# Varying an antibody against a TipAS domain

The target is a TipAS antibiotic-recognition domain-containing protein from Calidithermus.

Target sequence: MKPLDELFREAGEAHHRAFAHAGGDDPQWPRWYAEYLHPRLQAYARRPLGREELAEWLARMGREVQGPGWPAQYARRFSEEYGRE

Starting antibody Fv, with heavy (HC) and light (LC) chains each numbered sequentially: VH: EVQLQESGPSLVKPSQTLSLTCSVTGDSVNSRFWSWIRKFPGNKLEYMGYISGPGNTNYHPSLKSRISITRDTSKNQYYLQLNSVTTEDTATYYCARGAPIYWGQGTSVTVSS VL: DIVLTQSPATLSVTPGDSVSLSCRASQSVDKFLHWYQQKSHESPRLLIKYASESLSGIPSRFSGSGSGTDFTLSINSVETEDFGMYFCQQSESGMRTFGGGTKLEIK

All structures and binding effects here are computed predictions, so experiments might show something different.

## 1. HC Gly55Leu + HC Thr57Phe

In CDR-H2, Gly55 grazes target Gly67, Pro68 and Trp70, while Thr57 just reaches Pro68. The variant comes out far behind the starting design in the prediction. It has no reliable binding geometry, perhaps because this loop cannot accommodate so much added bulk.

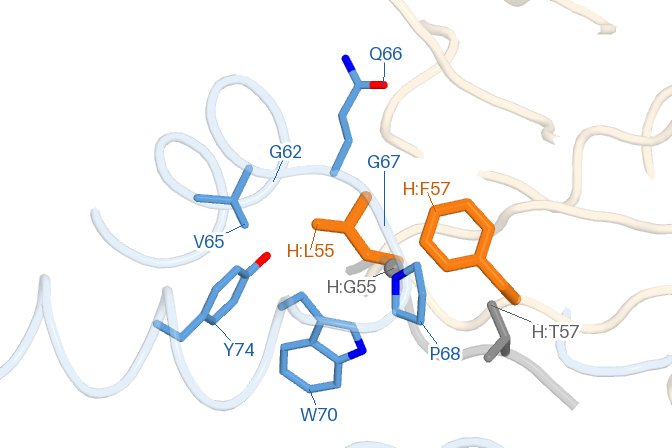
HC Gly55Leu + HC Thr57Phe near target Gly67, Pro68 and Trp70, with old side chains gray, new ones orange and target residues blue. Only one of the repeated predictions is pictured each time, with dashes for its possible hydrogen bonds; the text counts only contacts that most of the models share.

## 2. HC Gly53Ser + HC Ala99Leu

Gly53 in CDR-H2 brushes target Trp29, and Ala99 in CDR-H3 lightly meets target Ala22 and Gly23. Predicted affinity decreases, and the starting design remains the current lead. The complex is too uncertain to show which substitution is responsible.

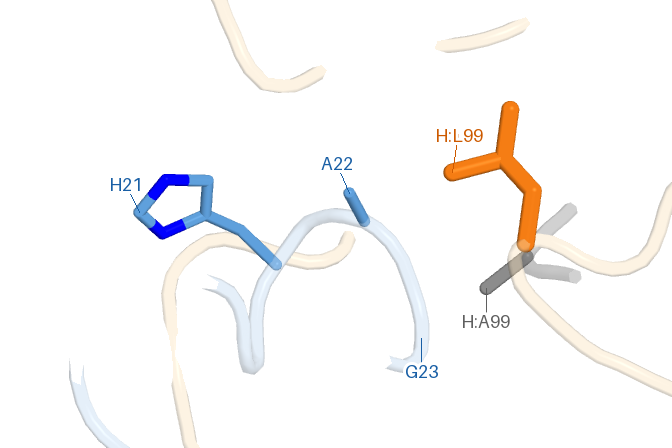
HC Ala99Leu beside target His21, Ala22 and Gly23.

## 3. HC Gly53Gln + LC Arg96Thr

HC Gly53 has only its faint contact with target Trp29, and LC Arg96 in CDR-L3 skims target Ala22, Gly23 and Gly24. The pair is predicted to strengthen binding and is carried forward as the current lead.

Gln53 rests against Trp29 and hydrogen-bonds to the Gly24 backbone, while Thr96 makes no lasting contact. HC Arg32 also settles against target Gly24, and LC Ser91 against target His21. Glutamine's length and polar tip plausibly suit this site, though removing the bulky arginine may contribute too.

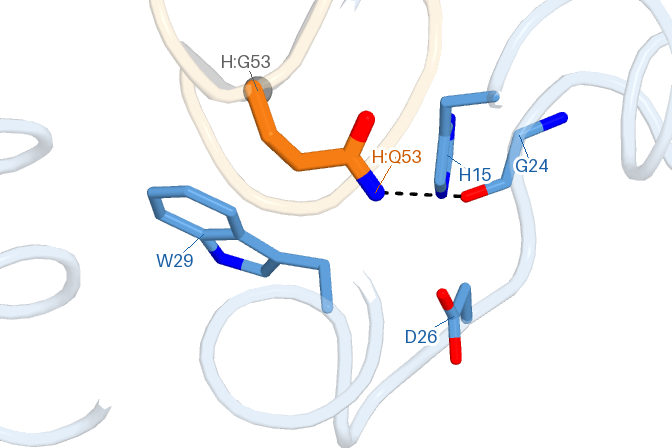
HC Gly53Gln among target His15, Gly24, Asp26 and Trp29.

## 4. HC Asn30Thr + HC Phe33Gly

In CDR-H1, Asn30 hydrogen-bonds to the backbone of target Gly62. Phe33 lies against target His16, Gly23 and Gly24, sharing a main-chain hydrogen bond with Gly23. This combination is computed to be unfavorable.

Thr30 still touches Gly62 and bonds to target Trp29 through its own backbone, but Gly33 only grazes target Asp25. HC Gln53 trades its bond to target Gly24 for one to Asp26. Losing the aromatic ring is the likeliest cost, although it is not tested alone.

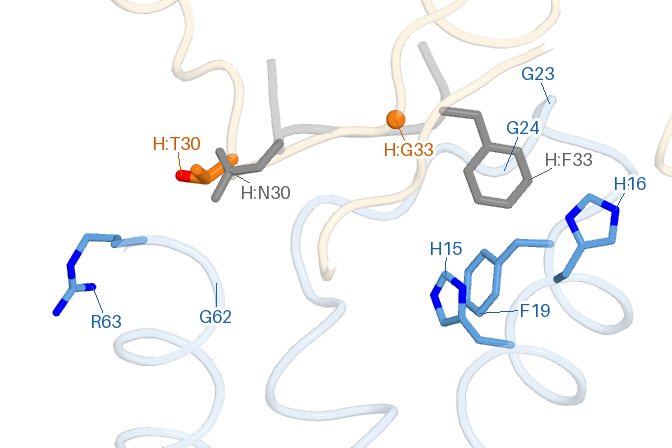
HC Asn30Thr + HC Phe33Gly with target His16, Gly23, Gly24 and Gly62.

## 5. HC Asn56Tyr + LC Gly94Phe

HC Asn56 in CDR-H2 leans on target Trp70 and hydrogen-bonds to it. LC Gly94 in CDR-L3 lightly contacts target His16 and Ala20. Predicted affinity decreases sharply. Without a dependable model of the complex, the loss cannot be assigned to either new ring.

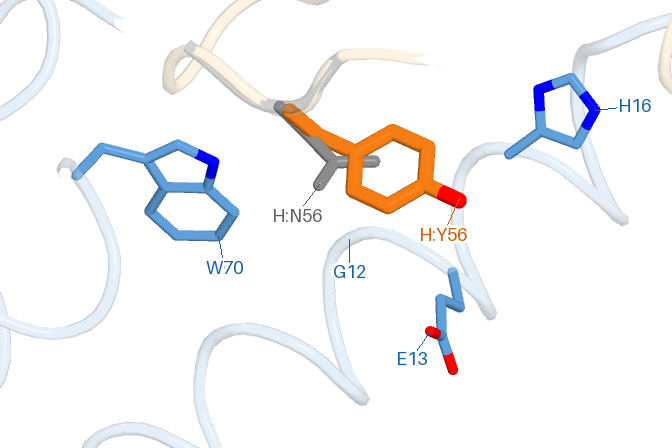
HC Asn56Tyr near target Gly12, Glu13, His16 and Trp70.

## 6. HC Ala99Ile + LC Phe32Tyr

HC Ala99 skirts target His21, Ala22 and Gly23, while LC Phe32 in CDR-L1 sits against His21. The variant falls far behind the current lead in the prediction. Its placement is unresolved. Isoleucine branches next to the backbone and may fit this spot poorly, but no contacts confirm that.

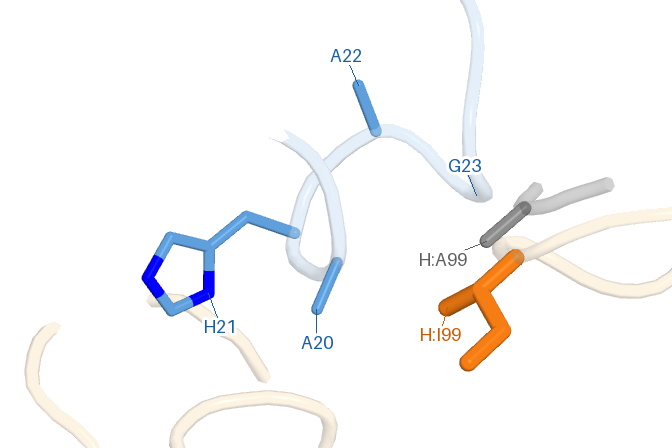
HC Ala99Ile beside target residues Ala20 to Gly23.

## 7. HC Ser52Glu + LC Ser91Ile

HC Ser52 in CDR-H2 has no persistent target contact. LC Ser91 in CDR-L3 nestles against target His21, bonding to its backbone through both side chain and main chain. These substitutions are predicted to weaken binding greatly, and no trustworthy complex emerges. Isoleucine lacks serine's hydroxyl, and glutamate may bring a charge into cramped surroundings, so either could be costly.

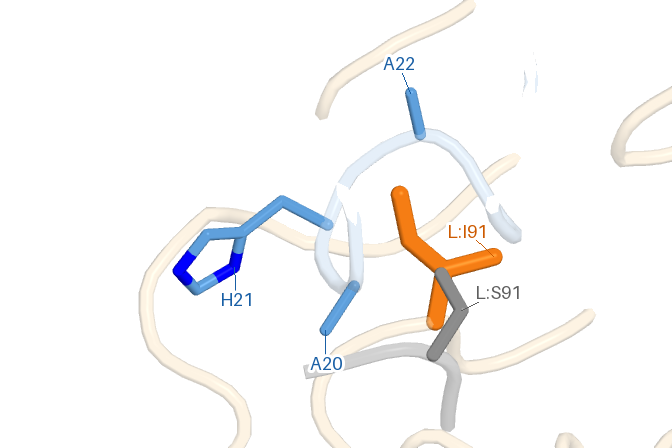
LC Ser91Ile next to target Ala20, His21 and Ala22.

## 8. LC Tyr50Ile + LC Gly94Phe

Tyr50 in CDR-L2 makes glancing contact with target His21 and Ala22, as Gly94 does with target His16 and Ala20. The pair is computed to be strongly unfavorable, with no settled binding mode. Both variants containing Phe94 fare very poorly, suggesting that the position needs glycine's small size or flexibility.

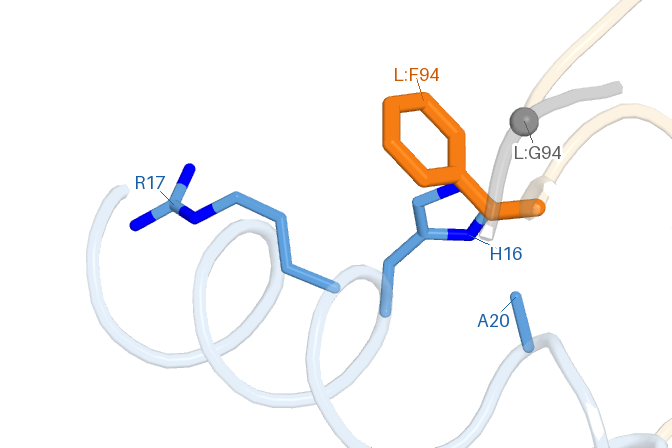
LC Gly94Phe near target His16, Arg17 and Ala20, overlaid on the earlier design's pose.

## 9. HC Gln53Tyr + HC Gly98Ser

Gln53 links the backbone of target Gly24 with the side chain of Trp29, and Gly98 in CDR-H3 brushes target Gly23. Predicted affinity drops steeply. The docking is uncertain, but a rigid ring may be unable to reproduce glutamine's two contacts, and serine may crowd CDR-H3.

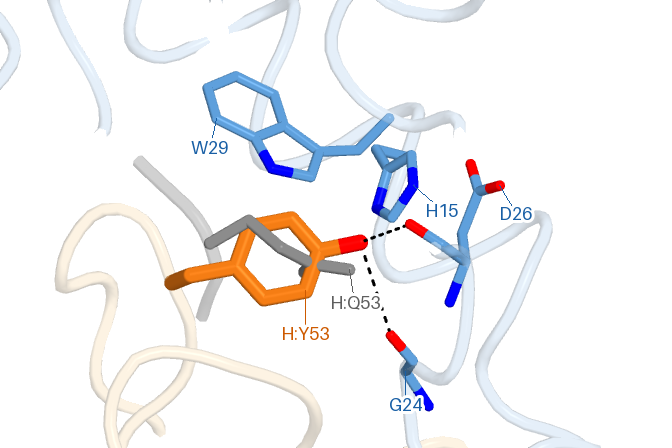
HC Gln53Tyr among target His15, Gly24, Asp26 and Trp29.

## 10. HC Pro54Tyr + LC Phe32Leu

HC Pro54 in CDR-H2 tucks among target Trp29, Tyr33, Trp70 and Tyr74, its backbone hydrogen-bonding to Tyr74. LC Phe32 contacts target His21. In the prediction, this variant trails by a wide margin and cannot be placed reliably. Tyrosine probably overfills an aromatic pocket suited to compact proline, though losing the LC ring could also matter.

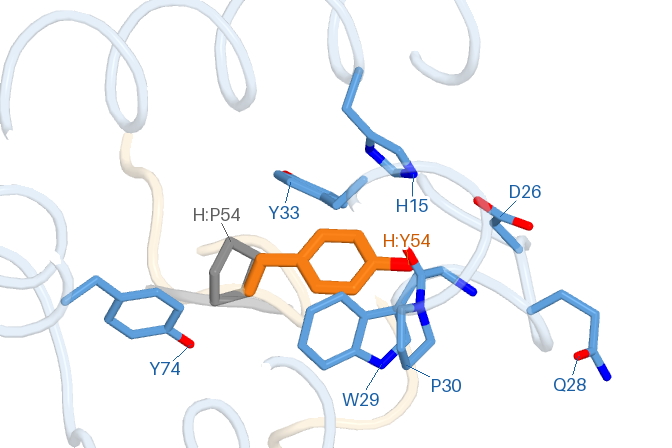
HC Pro54Tyr near target Trp29, Tyr33 and Tyr74, overlaid on the earlier design's pose.

## 11. HC Gln53Ser + LC Ser91Thr

HC Gln53 bonds to the target Gly24 backbone and touches Trp29, while LC Ser91 holds the target His21 backbone. The change is predicted to weaken binding substantially.

The antibody shifts on the target. Ser53 keeps the Trp29 contact but loses the hydrogen bond, and Thr91 only skims target Ala20 and His21. HC Asn30 and Phe33 lose their bonds to the target backbone too. Serine may be too short at HC 53, and even an extra methyl may be too much at LC 91.

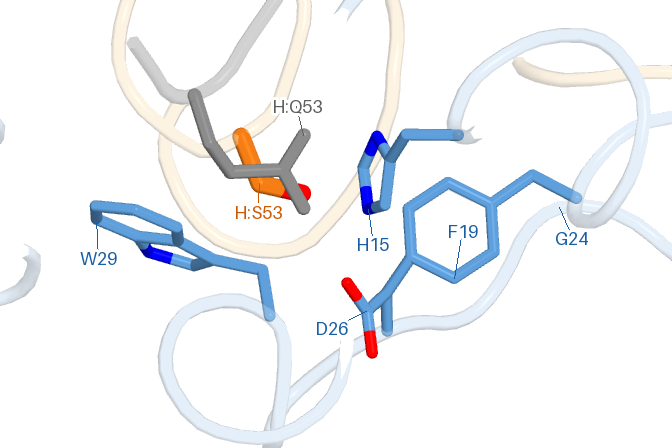
HC Gln53Ser near target Phe19, Gly24, Asp26 and Trp29.

## 12. HC Arg32Thr + HC Asn56Ser

Arg32 in CDR-H1 lies along target Gly24 and Asp25, forming a salt bridge with the latter. Asn56 bonds to target Trp70. Shortening both is computed to be highly unfavorable. No clear bound arrangement emerges, so one can only suspect that the replacements fall short of their partners.

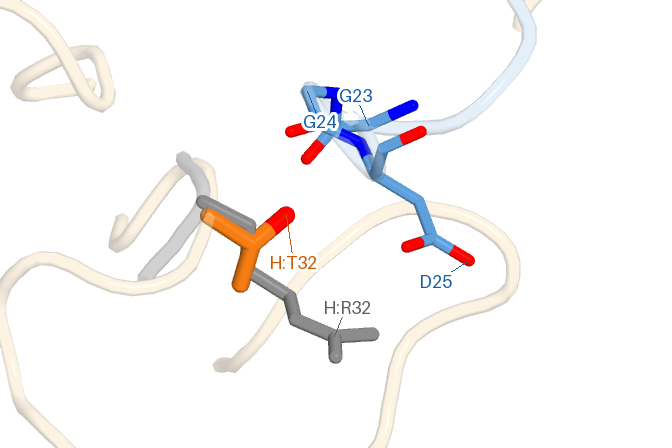
HC Arg32Thr beside target Gly23, Gly24 and Asp25, overlaid on the earlier design's pose.

## 13. HC Gln53Gly + HC Gly55Ser

Gln53 engages target Gly24 and Trp29, whereas Gly55 merely brushes target Gly67, Pro68 and Trp70. The variant comes out behind in the prediction.

Ser55 gains contact with Gly67 and a hydrogen bond to its backbone. However, Gly53 loses the Gly24 bond and most of the Trp29 contact, and HC Asn30 and Phe33 again lose bonds to the target backbone. This pattern suggests that Gln53 helps hold neighboring CDR-H1 in place.

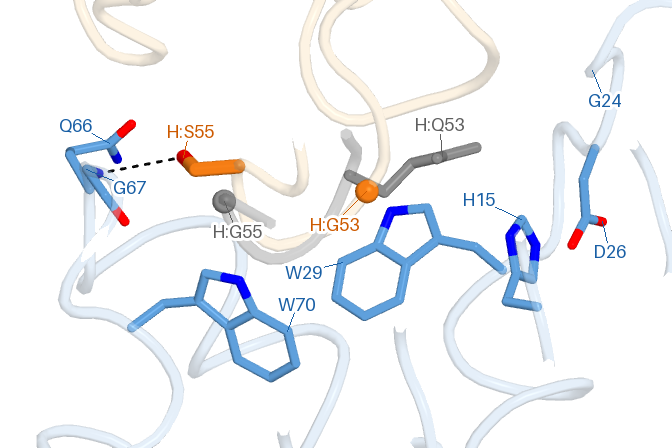
HC Gln53Gly + HC Gly55Ser with target Gly24, Trp29, Gly67 and Trp70.

## 14. HC Asn56Tyr + HC Ala99Leu

Asn56 touches and bonds to target Trp70, and Ala99 grazes target His21, Ala22 and Gly23. Predicted affinity increases, and the variant becomes the current lead.

Tyr56 gives up the hydrogen bond but spreads across target Gly12, Glu13, His16 and Trp70, while Leu99 presses against Ala22. HC Phe33 gains contact with target His15, and LC Tyr50 bonds to the His21 backbone. Broader surface coverage probably explains the gain. Both substitutions appeared in poorer variants, so their earlier partners, LC Phe94 and HC Ser53, or the different background may have caused those losses.

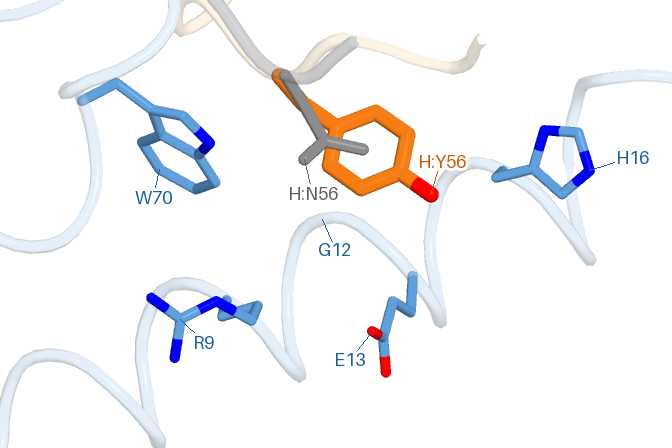
HC Asn56Tyr with target Arg9, Gly12, Glu13, His16 and Trp70.

## 15. HC Arg32Asn + LC Phe32Tyr

HC Arg32 forms a salt bridge with target Asp25, and LC Phe32 rests on target His21. The pair is computed to be favorable and replaces the current lead.

Asn32 hydrogen-bonds to the Asp25 backbone, and Tyr32 preserves the His21 contact. HC Arg71 loses contacts with target Val65 and Gln66, so the contacts do not readily explain the gain. The salt bridge appears dispensable, and the loss in variant 6 more likely came from HC Ile99 than from LC Tyr32.

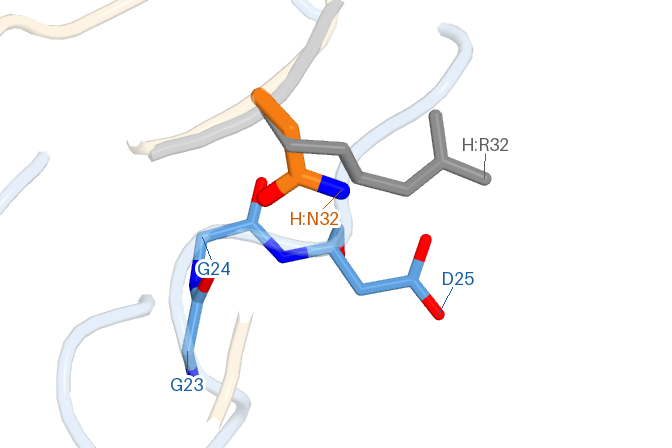
HC Arg32Asn beside target Gly23, Gly24 and Asp25.

## 16. HC Tyr50Asn + LC Ser93Trp

HC Tyr50 in CDR-H2 lies against target His16 and hydrogen-bonds to it. LC Ser93 in CDR-L3 bonds to the same histidine through its backbone. The substitutions are predicted to weaken binding, so the current lead stands.

Neither new residue keeps a steady target contact, and HC Asn32 loses its bond to target Asp25. HC Phe33 and Asn58 pick up contacts with His16, but apparently cannot compensate.

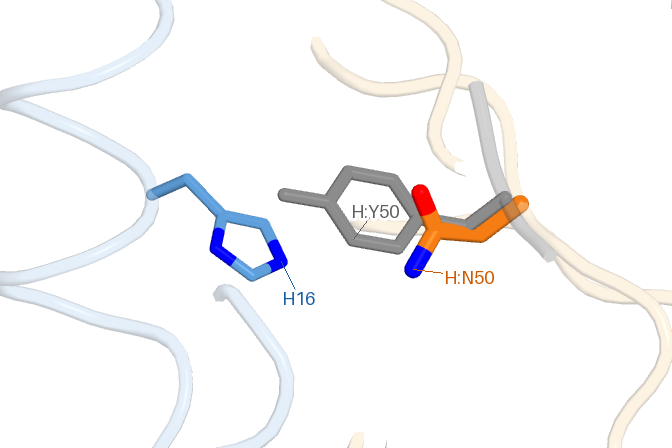
HC Tyr50Asn next to target His16.

## The resulting design

Variant 15 is the best overall, with a confidently modelled interface and far higher predicted affinity than the start. It carries HC Arg32Asn + HC Gly53Gln + HC Asn56Tyr + HC Ala99Leu + LC Phe32Tyr + LC Arg96Thr.

Final sequence: VH: EVQLQESGPSLVKPSQTLSLTCSVTGDSVNSNFWSWIRKFPGNKLEYMGYISQPGYTNYHPSLKSRISITRDTSKNQYYLQLNSVTTEDTATYYCARGLPIYWGQGTSVTVSS VL: DIVLTQSPATLSVTPGDSVSLSCRASQSVDKYLHWYQQKSHESPRLLIKYASESLSGIPSRFSGSGSGTDFTLSINSVETEDFGMYFCQQSESGMTTFGGGTKLEIK

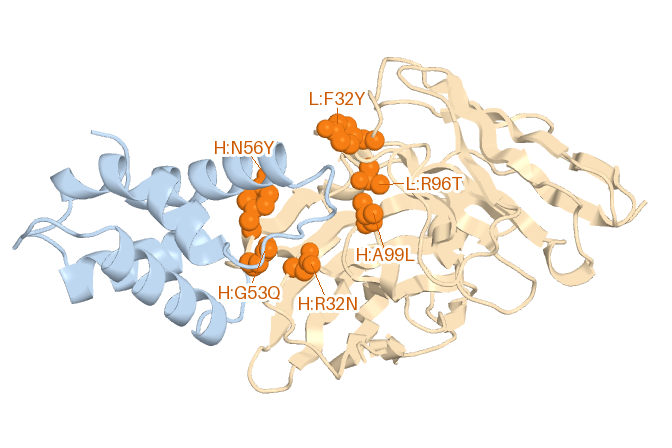
The whole final complex, with the target pale blue, the antibody pale orange and side chains that differ from the start as orange spheres.

## What this target wants

Since substitutions come in pairs, individual preferences are inferences. The predictions favor compact HC Pro54 in the target's aromatic pocket of Trp29, Tyr33, Trp70 and Tyr74. Along the target helix from Gly12 to Phe19, they favor rings at HC Phe33, Tyr50 and Tyr56.

The target's His21 to Asp25 loop offers backbone hydrogen bonds, best met by small LC Ser91, neutral HC Asn32 and longer HC Gln53. LC Tyr32 and Tyr50 also engage His21, and leucine is preferred to isoleucine at nearby HC 99. Across the site, HC Asn30 and framework residues Arg71 and Thr73 bond to the backbone of target Gly62 and Arg63.

The predictions argue against bulk at HC 54, HC 55 and LC 94, branching at LC 91, and removing the rings at HC 33 and HC 50. A faint contact does not guarantee room for a larger side chain.